Scientist: The target is a bacterial hypoxanthine phosphoribosyltransferase: MHVETSHGGHRPGELPGGEVFRSYRGASPPRFANPVELECARILDWYGIAWDYEPTSFVLERDAEGRVTSAFTPDFFLPEQELYVEVTVMRQSLVTRKNRKLRELRRLYPDVKVKLFYRRDVERLAQRHRLQFAT

Our first template is an 82-residue minibinder: MKAKVYVLDGDKIIGEYDGSVEYISENQAYVFVSDAIDKSDFYVGALHKVVDENGKEVIVRIKNFDIESPTRVDMEVNVIEQ

Where do they meet?

Colleague: Binder residues 63 to 67 pair, backbone to backbone, with the target strand around T69 and A71. Binder S25, N27 and Q28 meet the target loop from R31 to N34. All structures and outcomes here are computed predictions, untested by experiment.

Scientist: Is it true that F65→L would leave binding unaffected?

Colleague: No, predicted binding drops. Binder F65 rests against target V68, T69 and A71. Leucine may cover that patch less well, though this variant has no reliable placement.

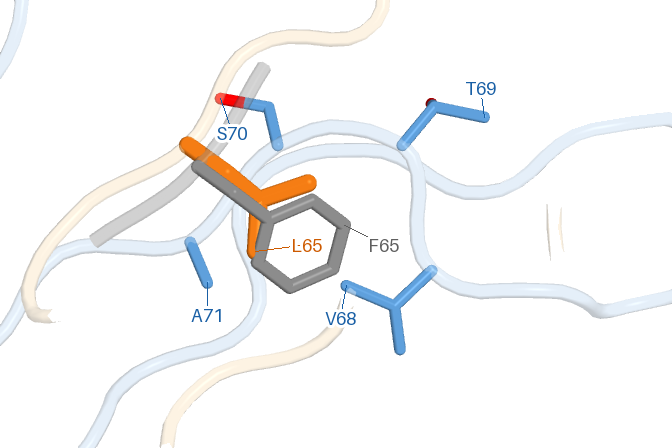
F65→L beside target V68, T69 and A71, with the old side chain gray, the new one orange and target residues blue. The close-ups each come from a single predicted structure, whose polar contacts are dashed; the text follows the consensus of the predictions, so the two can differ.

Scientist: Quick check on E22→Y with V44→L: gain, loss, or wash?

Colleague: A large predicted loss. Tyrosine cannot keep binder E22's salt bridge to target R91, and leucine may crowd target S57, which V44 touches. The new contacts are uncertain, and neither replacement can be blamed alone.

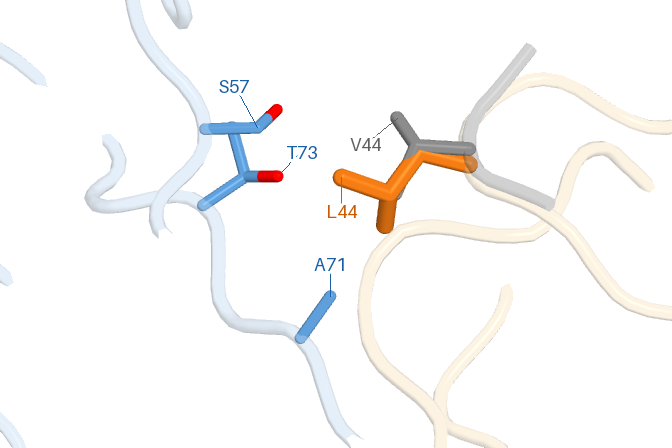
V44→L beside target S57, A71 and T73.

Scientist: Does I67→T disrupt association?

Colleague: Yes, severely in the model, leaving no dependable pose. Binder I67 lies against target T69 and shares backbone hydrogen bonds with it. Threonine also suits strands, so its smaller nonpolar surface is the likelier problem.

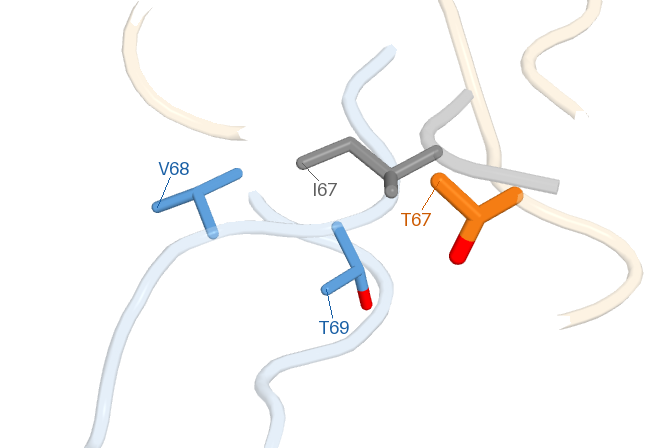
I67→T beside target V68 and T69.

Scientist: Would K39→P leave binding unchanged?

Colleague: No, it is expected to fall. In a binder loop, K39 forms a salt bridge with target D63 and leans on R67. Proline loses the bridge and only grazes R67.

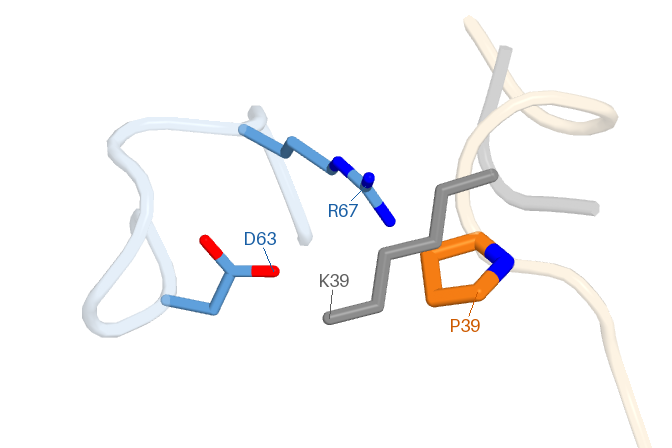
K39→P beside target D63 and R67.

Scientist: And I67→R: gain, loss, or wash?

Colleague: A computed loss, with the pose unresolved. Flexible, charged arginine probably fits against target T69 less well than compact isoleucine.

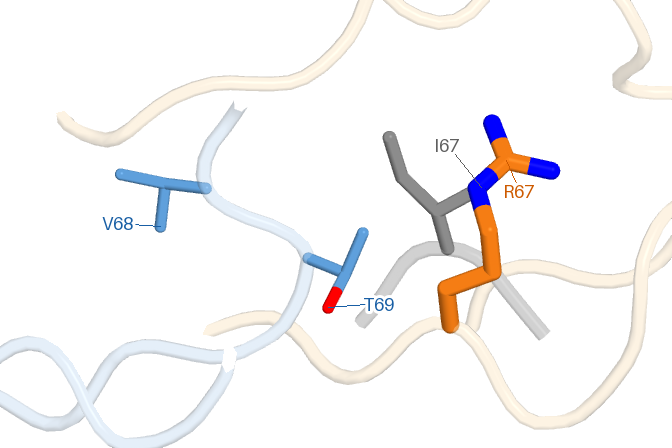
I67→R beside target V68 and T69.

Scientist: Does K39→R with D66→W disrupt association?

Colleague: Yes, modelled association weakens. Binder D66 hydrogen-bonds to target S70 and forms salt bridges with R97 and K101. Tryptophan removes that charge, whereas arginine could still pair with target D63. The new arrangement is unclear, however, and this step cannot separate their effects.

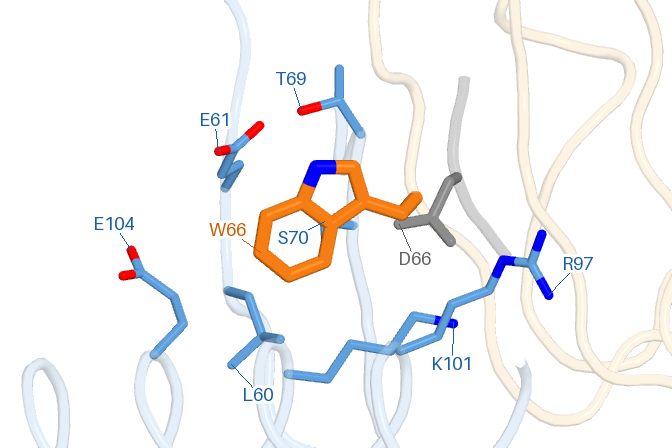
D66→W beside target S70, R97 and K101.

Scientist: Is binding indifferent to K39→L?

Colleague: No, it is predicted to drop. No trustworthy pose emerges, and leucine cannot pair with target D63. As with proline, the missing charge may matter.

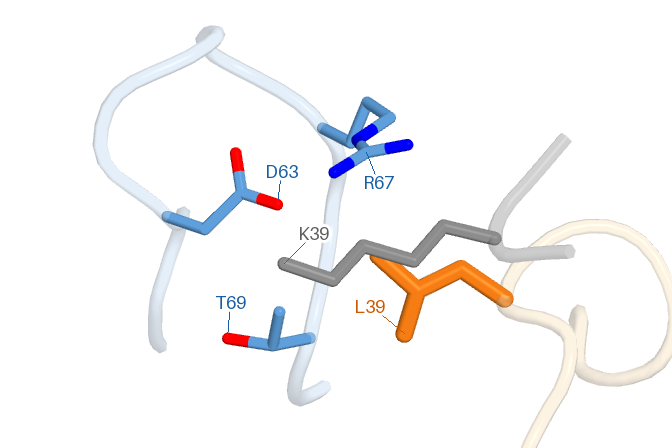
K39→L beside target D63, R67 and T69.

Scientist: N64→H with E68→R: gain, loss, or wash?

Colleague: A large computed loss. On the binder's pairing strand, N64 touches target F72 and hydrogen-bonds to T73's backbone, while E68 only brushes target R97. Histidine might fit poorly, or arginine repel R97, but there is no firm pose to tell us.

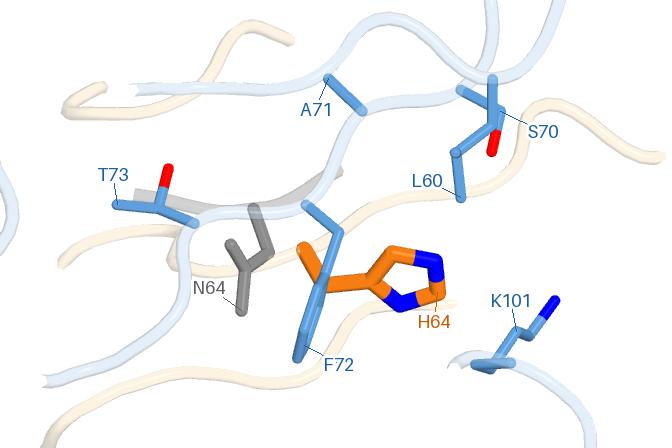
N64→H beside target F72 and T73.

Scientist: Does I67→N disrupt association?

Colleague: Yes, predicted association falls sharply, and placement is uncertain. Asparagine, like threonine and arginine, is more polar than isoleucine, suggesting that the contact with target T69 needs nonpolar bulk.

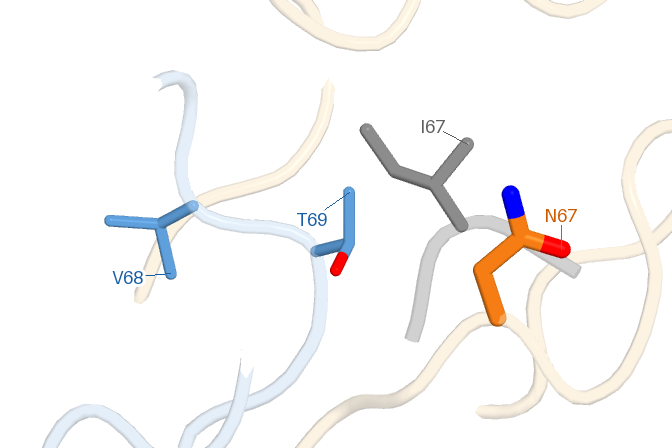
I67→N beside target V68 and T69.

Scientist: Is it true that K63→R would make no difference?

Colleague: No, modelled binding drops. Binder K63 lies against target E54 and T73, forming salt bridges with E54 and D75. Arginine keeps the charge, so its broader tip may be the difficulty, though its contacts are unresolved.

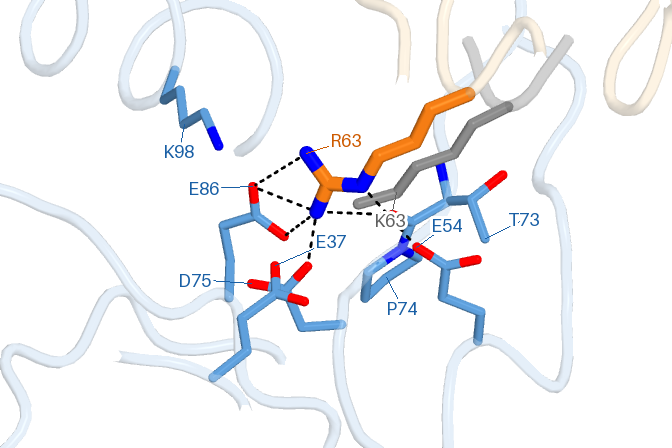
K63→R beside target E54, T73 and D75.

Scientist: Quick check on Q28→E: gain, loss, or wash?

Colleague: A predicted loss. This binder strand position keeps its hydrogen bond to target N34 but leaves A33. Binder S25 and N27 also lose hydrogen bonds to that loop, which may outweigh new contacts such as binder K63's salt bridge to target E86.

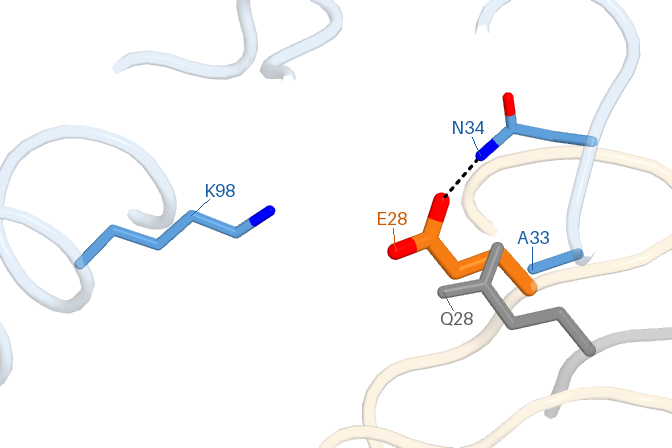
Q28→E beside target A33, N34 and K98.

Scientist: Does Y30→F with N78→E disrupt association?

Colleague: Yes, it is expected to weaken. Binder Y30 scarcely reaches target L94, while N78, on another strand, hydrogen-bonds to target E54. Glutamate could repel E54, but with paired replacements and no settled pose, that remains a guess.

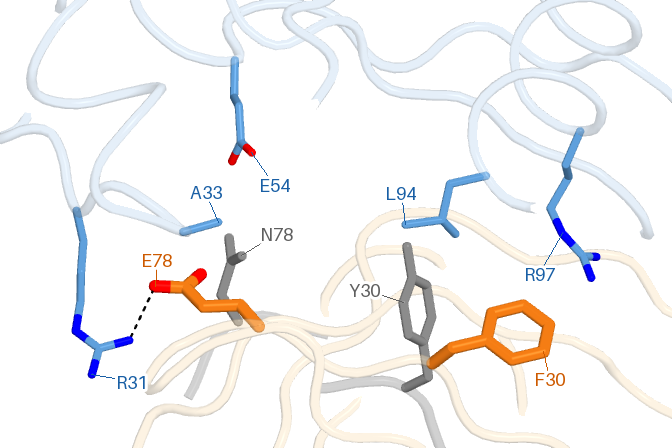
Y30→F and N78→E with target E54 and L94.

Scientist: Would N27→W leave binding unaffected?

Colleague: No, predicted binding rises. This binder loop residue gives up target R31, F32 and A33 to lie against R97, and aromatic rings generally suit arginine. Binder K63 also gains a salt bridge to target E37, and binder N78 gains hydrogen bonds to target Y53 and R31's backbone, so the benefit may be distributed. This replaces the starting design as the template.

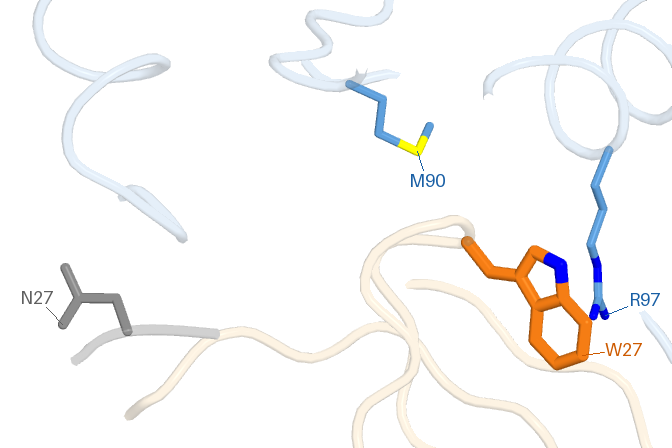
N27→W beside target M90 and R97, with the old binder laid onto the new pose.

Scientist: On that template, N78→H: gain, loss, or wash?

Colleague: A computed gain. Histidine keeps the hydrogen bonds to target E54 and R31's backbone, loses the one to Y53, and settles against A33, Y53 and E54. Its ring plausibly adds packing while staying polar. The template now carries W27 and H78.

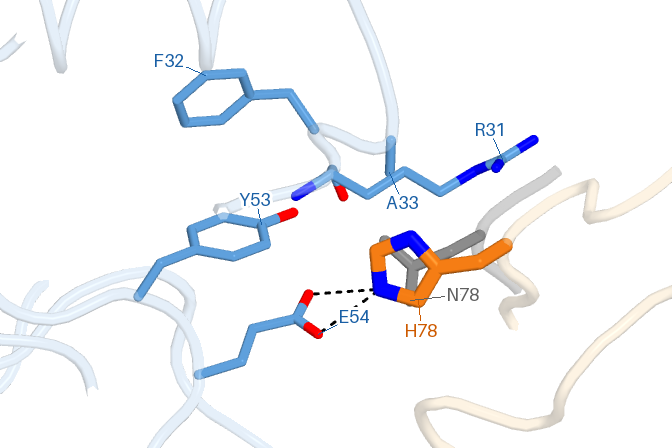
N78→H beside target R31, A33, Y53 and E54.

Scientist: Does F65→Q disrupt association?

Colleague: Yes, greatly in the model, with no credible placement. Since leucine also falls short, the target patch of V68, T69 and A71 seems to prefer a broad aromatic face.

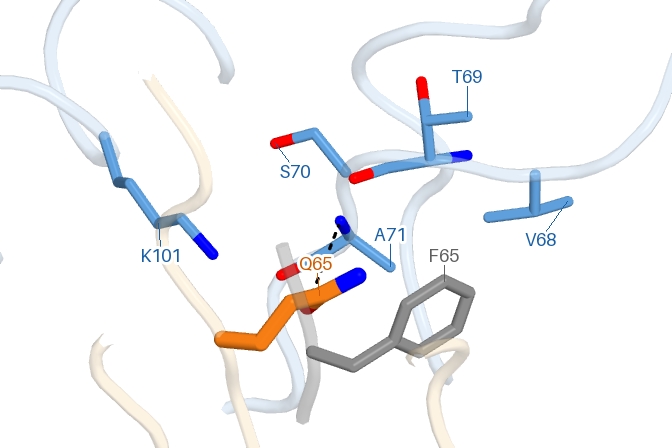
F65→Q beside target V68, T69 and A71.

Scientist: Would W27→N with I80→Y leave binding unchanged?

Colleague: No, it is predicted to rise. Restored binder N27 trades target R97 for hydrogen bonds to R31 and F32's backbone. On the binder's last strand, Y80 rests against target R31, which isoleucine hardly reaches. Binder E22 regains its salt bridge to target R91, while binder K63 and D66 lose theirs to E37 and R97. Neither replacement earns sole credit, and both enter the template.

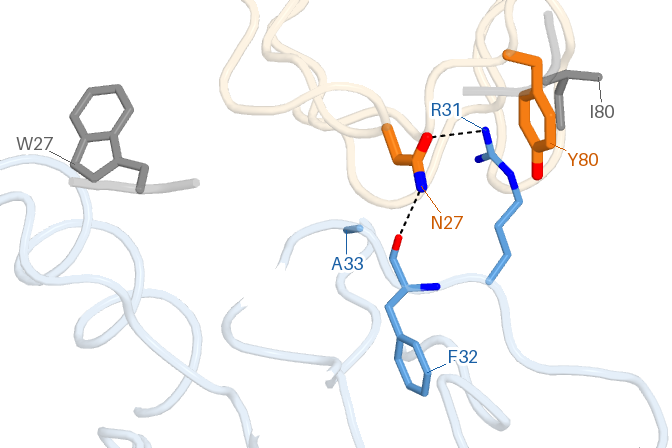
W27→N and I80→Y beside target R31, F32 and A33, with the old binder laid onto the new pose.

Scientist: Which design is best overall?

Colleague: That one, which differs from the start by N78→H and I80→Y: MKAKVYVLDGDKIIGEYDGSVEYISENQAYVFVSDAIDKSDFYVGALHKVVDENGKEVIVRIKNFDIESPTRVDMEVHVYEQ

Its predicted binding is far better than the starting design's, and its interface is modelled with confidence.

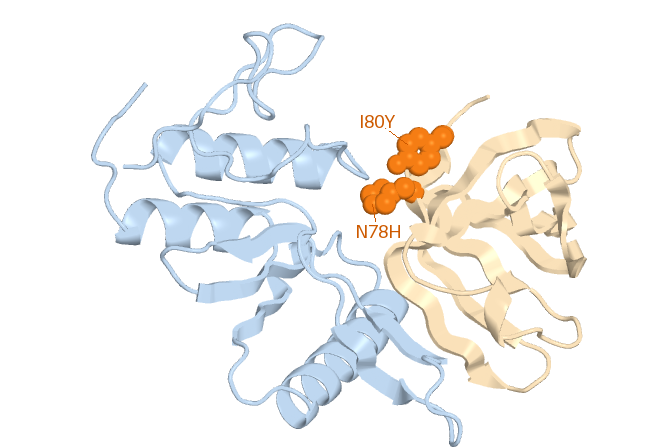
The final complex, with the target pale blue, the binder pale orange and the side chains from N78→H and I80→Y as orange spheres.

Scientist: So what does this target want from a binder?

Colleague: The predictions favor a binder strand paired along target T69 to T73, with aromatic F65 and nonpolar I67. They favor lysine at binder 63 for target E54 and D75, and at 39 for target D63. Binder E22, V44, N64 and D66 also look worth keeping, though that evidence comes from paired replacements.

Around the target's R31 loop, they favor neutral hydrogen-bonding Q28, a polar ring at 78, and N27 together with aromatic Y80. They disfavor polar residues at 65 or 67, leucine at 65, uncharged residues at 39, arginine at 63 and glutamate at 28.